# Substitutions in a minibinder against Ribonuclease 3

The target was bacterial Ribonuclease 3, with this sequence: MTQNLERLQRQIGYQFNQPALLKQALTHRSAAVKHNERLEFLGDAILNFIIAEALYHQFPKCNEGELSRMRATLVREPTLASLARQFELGDYLSLGPGELKSGGFRRESILADCVEAIIGAISLDSDLATTTKIVQHWYQAQLKQIQPGDNQKDPKTRLQEYLQGKRLPLPTYNVVEIKGEAHCQTFTVECYVKNIDRTFMGSGASRRKAEQAAAEKILQLLEMK

Starting minibinder: MSQREVMERIIRALQDWLRGGREDPQPTVNILEMLLPRLEGEVGREVLAVVIETLRNGEESAEEIARMMITRLRRAIEEL

Folding the sequences together gives this model.
Amino acid sequence: MTQNLERLQRQIGYQFNQPALLKQALTHRSAAVKHNERLEFLGDAILNFIIAEALYHQFPKCNEGELSRMRATLVREPTLASLARQFELGDYLSLGPGELKSGGFRRESILADCVEAIIGAISLDSDLATTTKIVQHWYQAQLKQIQPGDNQKDPKTRLQEYLQGKRLPLPTYNVVEIKGEAHCQTFTVECYVKNIDRTFMGSGASRRKAEQAAAEKILQLLEMK
Amino acid sequence: MSQREVMERIIRALQDWLRGGREDPQPTVNILEMLLPRLEGEVGREVLAVVIETLRNGEESAEEIARMMITRLRRAIEEL
């Protein structure tokens, strides 16, 4: 069957002059010798450039570290997989039998790689300027929402860095309660911060998750101030 | 038999199996095996072959792959 890709081309907002490039971008290594990995390699570089350029212009006062963290958030596997799901790419993938049986058409890594491969394919079928417009449109919502200092780091790390930046004592965490059976426990943790002179409570399925919850409460209080 | 008719027959066979609570797949397998050589496109035939195999073997993946195949075929029909 010649796979009819007109719907996919409408969804991604690009009509290929060379349909073979799109077909290749949709082909996992399990399905054919001419597969998408080289297109993914090219697309990864192009995506990082496009996002870096967008962030550079959108946030002229951010330092390199802030820009790098925002770019990492925007190009990470879960973000790419979310785009892949919007395009319903799993329904267009070419996968070998073993990969099909194991649910490869819904696997985040395969979906994310395919988005990058499509970017590579668009660039080869057109030019960087065209590819930039297409990718910026895909990312329109994410670029509107992204903020410097956004929650790229877990709450414990954010609280630690905040306090260290103000040269204040680090927080102290203590487990005050563990409830439940060994395989289904709830941890309750208190977190003390000297400069506020208060104790905050957090709960979660593990000590780490409970500590993160407590740290989050403190960060919310600090933001209000 | 036109490609549209082939694809519609495949969809109906899979939907009947899904609607029937995924009981005995053999009637569905028989229909799909008859239609397999009539489906144009190497990629589509490869996927359908996997659908047939998973149905015949009673594999847990059969329902998910069948639903995915239905979605692919519906989109192919829309593009005719």
């Amino acid at each position: 069957m010649t796979q009819n890709l007109e719907r996919l081309q409408r969804q991604i907002g690009y009509q290929f002059n060379q349909p073979a490039l799109l077909k290749q971008a949709l082909t996992h290594r399990s399905a054919a010798v001419k597969h998408n990995e080289r297109l993914e390699f090219l697309g990864d570089a192009i995506l990082n450039f496009i996002i870096a350029e967008a962030l550079y212009h959108q946030f002229p006062k951010c330092n390199e570290g802030e820009l790098s963290r925002m770019r990492a958030t925007l190009v990470r596997e879960p973000t790419l997989a979310s785009l892949a799901r919007q395009f319903e790419l799993g329904d267009y993938l070419s996968l070998g039998p073993g990969e099909l049986k194991s649910g490869g058409f819904r696997r985040e890594s395969i979906l994310a790689d395919c988005v990058e491969a499509i970017i590579g394919a668009i660039s080869l079928d057109s030019d960087l300027a065209t590819t930039t417009k297409i990718v910026q449109h895909w990312y329109q919502a994410q670029l509107k929402q992204i903020q410097p200092g956004d929650n790229q780091k877990d709450p414990k790390t954010r609280l630690q860095e905040y306090l260290q930046g103000k040269r204040l004592p680090l927080p102290t965490y203590n487990v005050v309660e563990i409830k439940g059976e060994a395989h289904c426990q709830t941890f309750t943790v208190e977190c003390y911060v000297k400069n506020i002179d208060r104790t905050f409570m957090g709960s979660g399925a593990s000590r780490r998750k409970a500590e993160q919850a407590a740290a989050e409460k403190i960060l919310q209080l600090l933001e209000m101030k | 038999m036109s490609q549209r008719e082939v694809m519609e027959r495949i969809i109906r066979a899979l939907q009947d199996w899904l609607r029937g609570g995924r009981e005995d797949p053999q009637p569905t397998v028989n229909i799909l095996e008859m239609l397999l050589p009539r489906l144009e496109g190497e990629v589509g035939r490869e996927v359908l072959a996997v659908v047939i195999e998973t149905l015949r073997n009673g594999e847990e993946s059969a329902e998910e792959i069948a639903r995915m195949m239905i979605t692919r075929l519906r989109r192919a029909i829309e593009e005719l």

All structures and outcomes here were computed, and none was measured experimentally.

## Variant 1: Gly41→Asp

Binder Gly41 sat in a loop and only grazed target Met1. Gly41→Asp was evaluated for predicted binding, and the call was favorable, making it the incumbent. Binder Asp41 and Val43 both gained contact with target Gln3, while helix 4 lost some contacts. A better fit at the target's N-terminal end may have outweighed those losses.

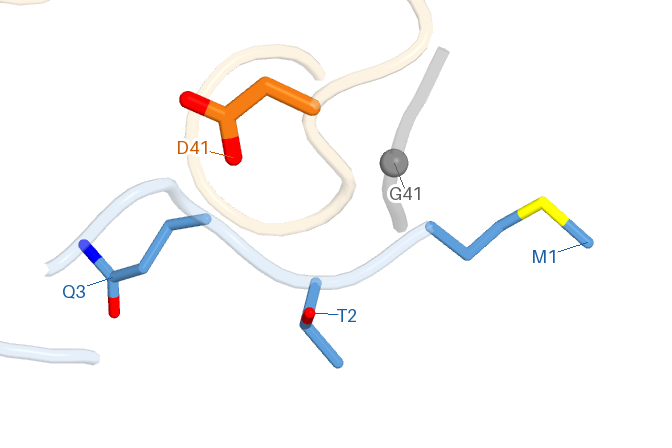
Gly41→Asp, with the old residue gray, the new side chain orange, and target Met1, Thr2 and Gln3 blue. Dashes in these pictures mark polar contacts in a single prediction; only those that persist from model to model count as bonds in the text.

## Variant 2: Val50→Ile

Val50, in binder helix 3, nestled against target Pro97, Leu100 and Lys101. The short version for Val50→Ile: likely worse binding, so the incumbent stayed. The variant could not be placed reliably on the target. Perhaps this spot was too snug for an extra carbon.

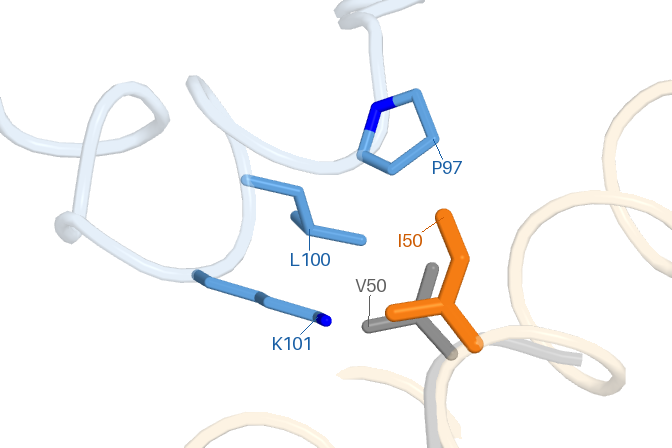
Val50→Ile beside target Pro97, Leu100 and Lys101.

## Variant 3: Glu42→Ile, Glu59→Tyr and Thr71→Tyr

On the binder, Glu42 (helix 3) brushed target Met1 and Lys23, Glu59 (loop) formed a salt bridge with target Lys101, and Thr71 (helix 4) just reached target Asp91. What these substitutions did, basically, was reduce predicted binding sharply, and they were dropped. No dependable complex emerged. Losing the salt bridge was a plausible cause, but this variant could not separate the three effects.

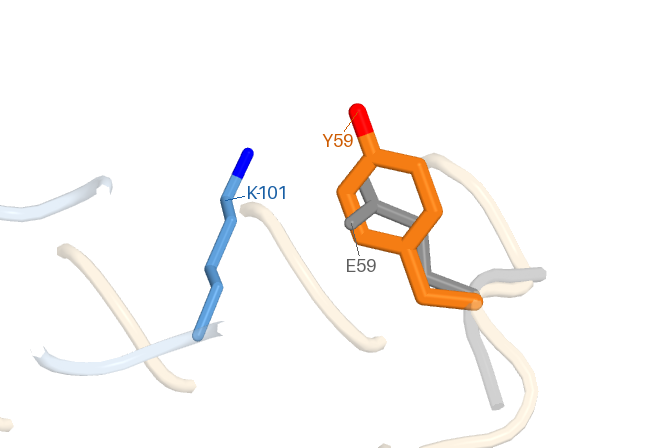
Glu59→Tyr near target Lys101, laid onto the incumbent's pose.

## Variant 4: Glu59→Ser

Here binder Glu59, the loop's partner for target Lys101, was changed alone. Glu59→Ser greatly weakened predicted binding and was not kept. The binding geometry was uncertain, but a short, neutral serine cannot form a salt bridge, which suggested that glutamate's charge or reach mattered.

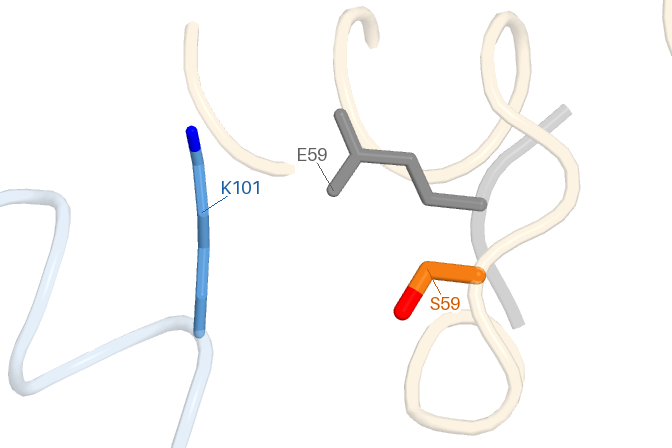
Glu59→Ser with target Lys101.

## Variant 5: Thr54→Tyr

Thr54, in binder helix 3, rested against target Lys101. As for Thr54→Tyr, it was predicted to bind far more loosely than the incumbent. No trustworthy arrangement was found. An aromatic ring probably needed more room than was available beside the lysine.

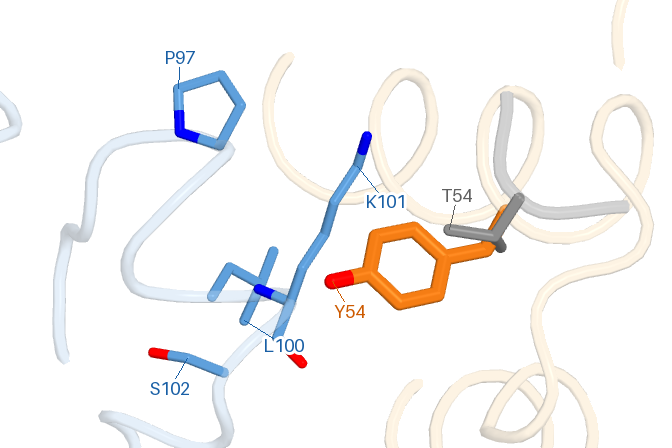
Thr54→Tyr laid onto the incumbent's pose, with target Pro97, Leu100, Lys101 and Ser102.

## Variant 6: Glu42→Asp, Val43→Leu and Val47→Phe

Along binder helix 3, Glu42 skimmed target Met1 and Lys23, Val43 lay against target Gln3 and Ser94, and Val47 lightly touched target Leu100. The computed call on this set was strongly unfavorable, and the incumbent stood. The binder's placement was unresolved. Enlarging both valines may have crowded the interface, although the shorter acid could also have contributed.

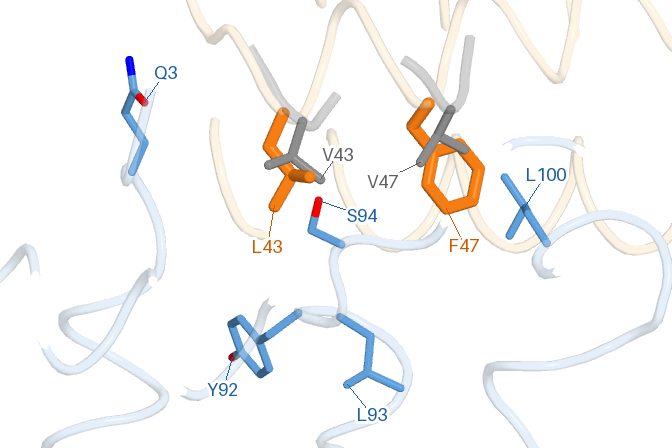
Val43→Leu and Val47→Phe with target Gln3, Tyr92, Leu93, Ser94 and Leu100.

## Variant 7: Glu79→Asp

Glu79, near the end of binder helix 4, touched target Asn4 and Arg7 and paired with target Arg10, but lay near the like-charged target Glu6. The short version for Glu79→Asp: likely little change, so the incumbent remained. Binder Asp79 still touched target Asn4 and hydrogen-bonded to it through its own backbone. Losing both an attraction and a repulsion may have roughly evened out.

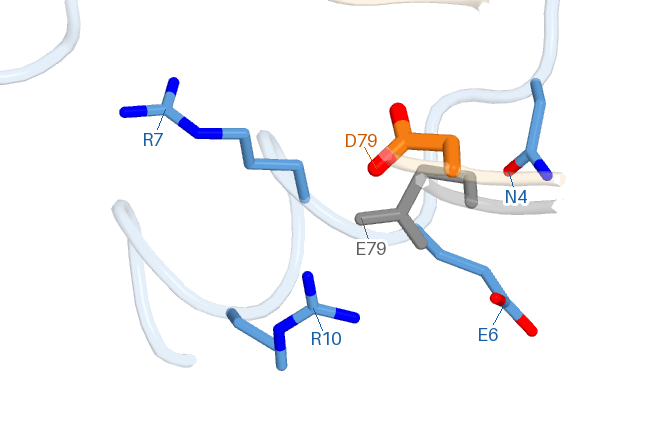
Glu79→Asp among target Asn4, Glu6, Arg7 and Arg10.

## Variant 8: Glu59→Trp

This substitution put a large aromatic group where binder Glu59 had paired with target Lys101. What Glu59→Trp did was cut predicted binding severely, and it was discarded. The complex could not be modelled with confidence. Since small serine and bulky tryptophan both fared badly, the missing negative charge was a likelier explanation than size.

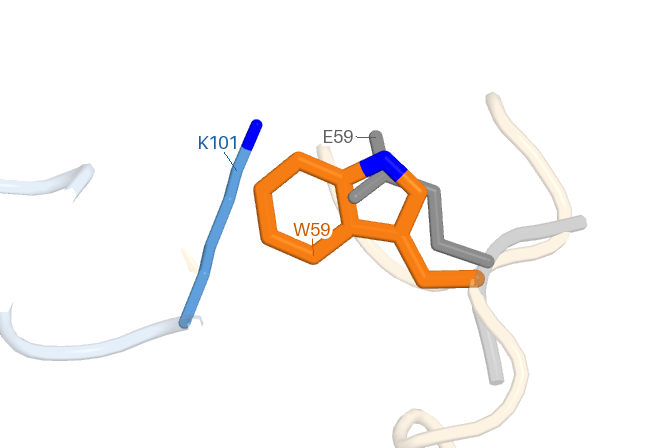
Glu59→Trp near target Lys101, laid onto the incumbent's pose.

## Variant 9: Arg72→Ala

Arg72, in binder helix 4, hydrogen-bonded to the backbone of target Asp91. Arg72→Ala weakened predicted binding by a wide margin, so arginine stayed. No reliable placement resulted. Alanine has no side-chain donor to offer a backbone carbonyl, so the substitution probably removed an anchor for this helix.

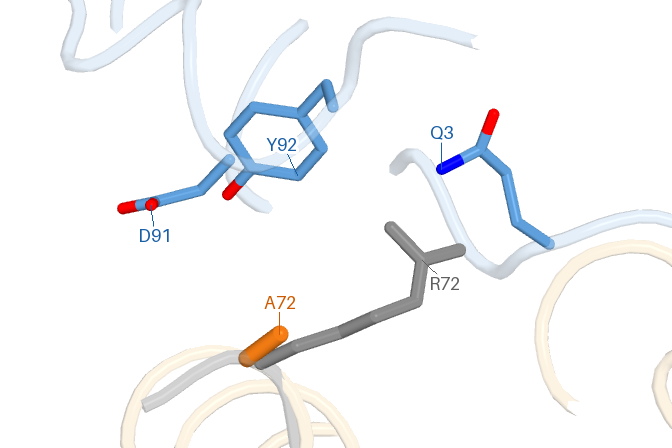
Arg72→Ala laid onto the incumbent's pose, with target Gln3, Asp91 and Tyr92.

## Variant 10: Thr71→Arg

Thr71, in binder helix 4, made only glancing contact with target Asp91. With Thr71→Arg, the binder was predicted to hold the target far more tightly, and it became the incumbent. Binder Arg71 formed a salt bridge with that aspartate, binder Met68 and Arg75 settled against it too, and binder Glu79 no longer sat close to target Glu6. A long, positive side chain apparently made use of a charge that threonine could hardly reach.

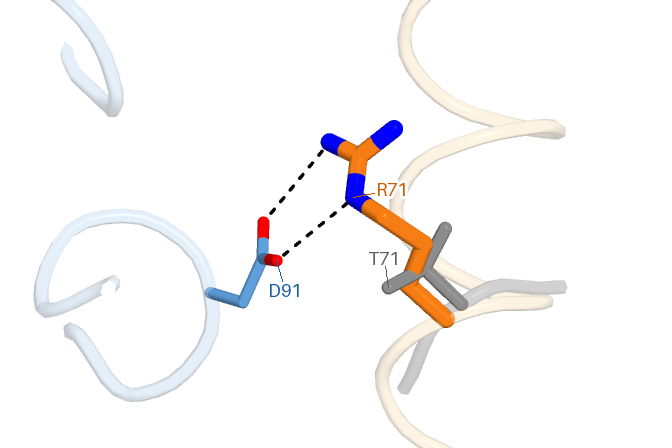
Thr71→Arg with target Asp91.

## Variant 11: Thr54→Trp

In the new incumbent, binder Thr54 still leaned on target Lys101. Thr54→Trp was evaluated, and the prediction was strongly unfavorable, so threonine was retained. The bound arrangement was unclear. Together with the tyrosine result, this pointed to a position with little room for large rings.

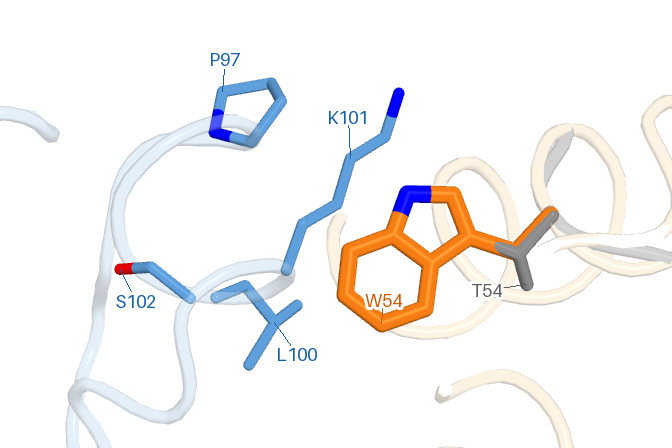
Thr54→Trp laid onto the incumbent's pose, with target Pro97, Leu100, Lys101 and Ser102.

## Variant 12: Ile65→Leu, Arg75→Lys and Glu79→Asp

All three positions lay in binder helix 4. Ile65 touched target Leu100, Arg75 bridged to target Glu88 and Asp91 while lying against the like-charged target Arg7, and Glu79 met target Asn4, Arg7 and Arg10. The short version for this trio: likely much better binding, and all three entered the incumbent.

Binder Leu65 kept its contact and added target Phe105. Binder Lys75 preserved the arginine's interactions and added target Tyr92, while binder Asp79 hydrogen-bonded to the backbone of target Glu6 and Arg7. Binder Glu42, Glu46 and Met68 lost interactions with target Lys23, Ser94 and Asp91, respectively. Better packing against the aromatic residues may explain the gain, but no single substitution could be credited. Glu79→Asp alone had been about neutral in an earlier background.

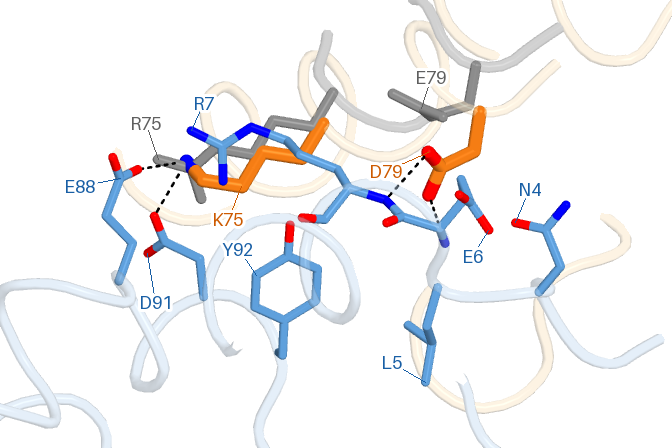
Arg75→Lys and Glu79→Asp with target residues including Glu6, Arg7, Glu88, Asp91 and Tyr92.

## Variant 13: Val47→Leu

Val47, in binder helix 3, now sat against target Leu100. What Val47→Leu did, basically, was leave predicted binding about where it was, and it was not adopted. Binder Leu47 kept the contact, and binder Met68 also reached that target leucine. A modestly larger aliphatic side chain seemed to fit without adding much.

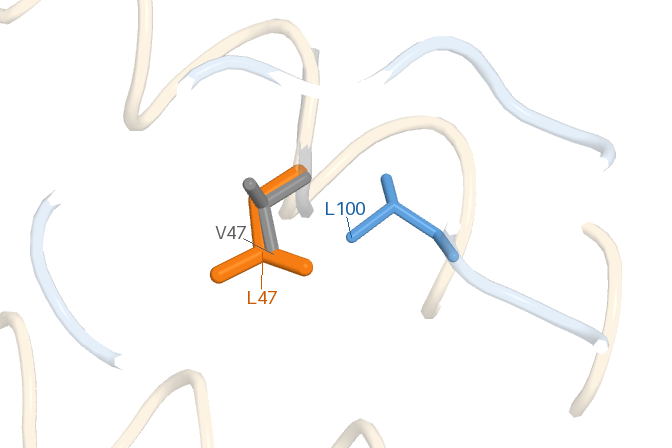
Val47→Leu with target Leu100.

## Variant 14: Glu64→Tyr

Glu64, in binder helix 4, lay against target Phe105 and Arg106 and formed a salt bridge with the latter. Glu64→Tyr greatly weakened predicted binding, leaving the incumbent in place. The tyrosine touched target Gly103 and Arg106 but could not pair charges, and binder Leu65 lost target Phe105. These losses, with reduced packing by binder Val43 and Arg71, probably outweighed the polar contacts gained elsewhere.

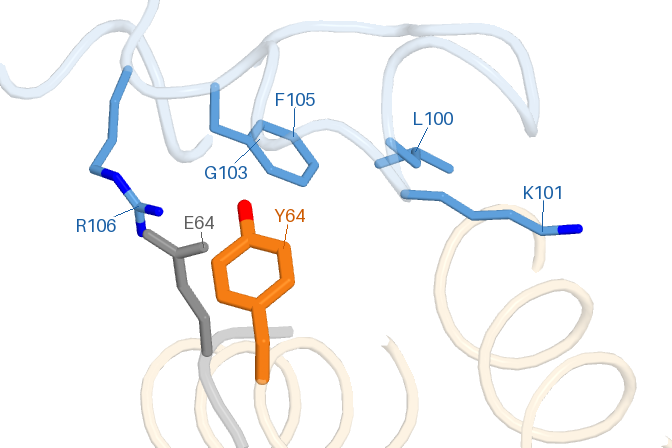
Glu64→Tyr with target residues including Gly103, Phe105 and Arg106.

## Variant 15: Val47→Trp, Leu65→Trp and Met68→Asp

Across binder helices 3 and 4, Val47 touched target Leu100, Met68 touched target Phe105, and Leu65 touched both. As for this combination, it was predicted to bind far more loosely and was set aside.

Both tryptophans met target Leu100, with binder Trp47 also reaching target Phe105 and binder Trp65 reaching target Lys101. Binder Asp68 found no lasting partner, and binder Val50 and Thr54 lost target Pro97 and Lys101, respectively. The rings may have displaced helix 3, and an acid probably suited this hydrophobic patch poorly, but neither effect was isolated.

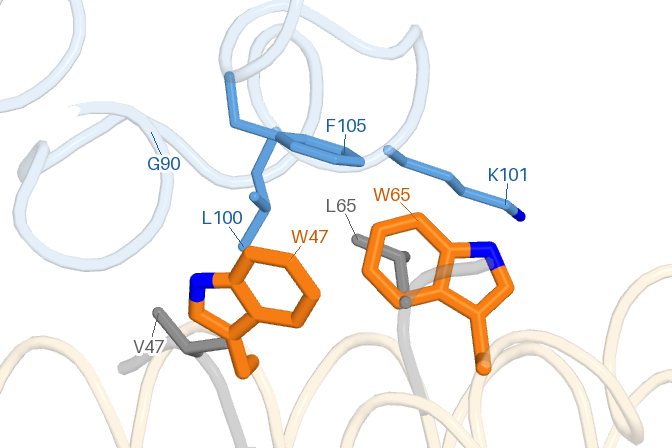
Leu65→Trp and Val47→Trp with target Gly90, Leu100, Lys101 and Phe105.

## Variant 16: Ala76→Thr

Ala76, in binder helix 4, had only marginal contact with target Gln3. Ala76→Thr was evaluated for predicted binding, and the call was roughly neutral, so alanine stayed. Threonine made no consistent contact with the target, suggesting that this position contributed little to the interface.

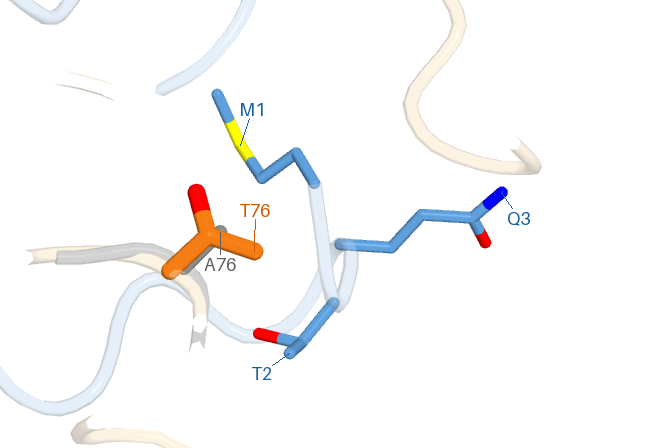
Ala76→Thr with target Met1, Thr2 and Gln3.

## The best design

Variant 12 was best overall, carrying Gly41→Asp, Ile65→Leu, Thr71→Arg, Arg75→Lys and Glu79→Asp. Its predicted binding was far better than the starting design's, and its interface was modelled with confidence.

Final sequence: MSQREVMERIIRALQDWLRGGREDPQPTVNILEMLLPRLEDEVGREVLAVVIETLRNGEESAEELARMMIRRLRKAIEDL

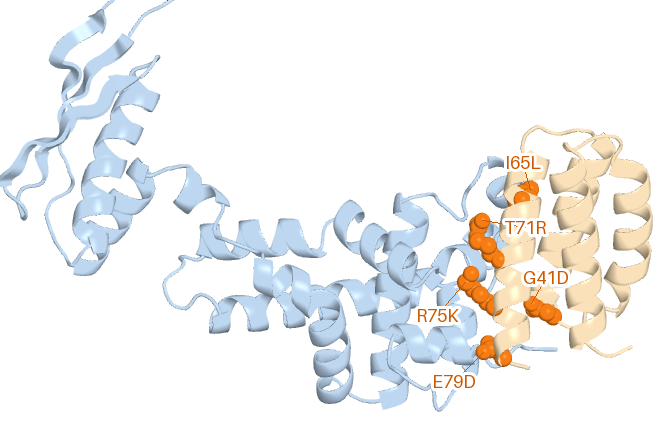
The whole final complex, with the target pale blue, the binder pale orange, and side chains that differ from the start as orange spheres.

## What this target wants from a binder

The predictions favored complementary charges: glutamates at binder positions 59 and 64 for target Lys101 and Arg106, and arginine at 71 for target Asp91. They also favored keeping binder Arg72 to hydrogen-bond with the target backbone, and aspartate at binder position 41, beside target Gln3. Binder Lys75, facing target Glu88 and Asp91, was favored as part of a set with binder Leu65 and Asp79.

Over target Pro97, Leu100 and Phe105, the predictions favored moderately sized hydrophobic side chains on the binder: valine or leucine at 47, valine at 50, leucine at 65 and methionine at 68. They argued against removing the acids at binder positions 59 and 64, truncating 72, placing large rings at 54, enlarging 50 even to isoleucine, or combining tryptophans with an acid over the hydrophobic patch.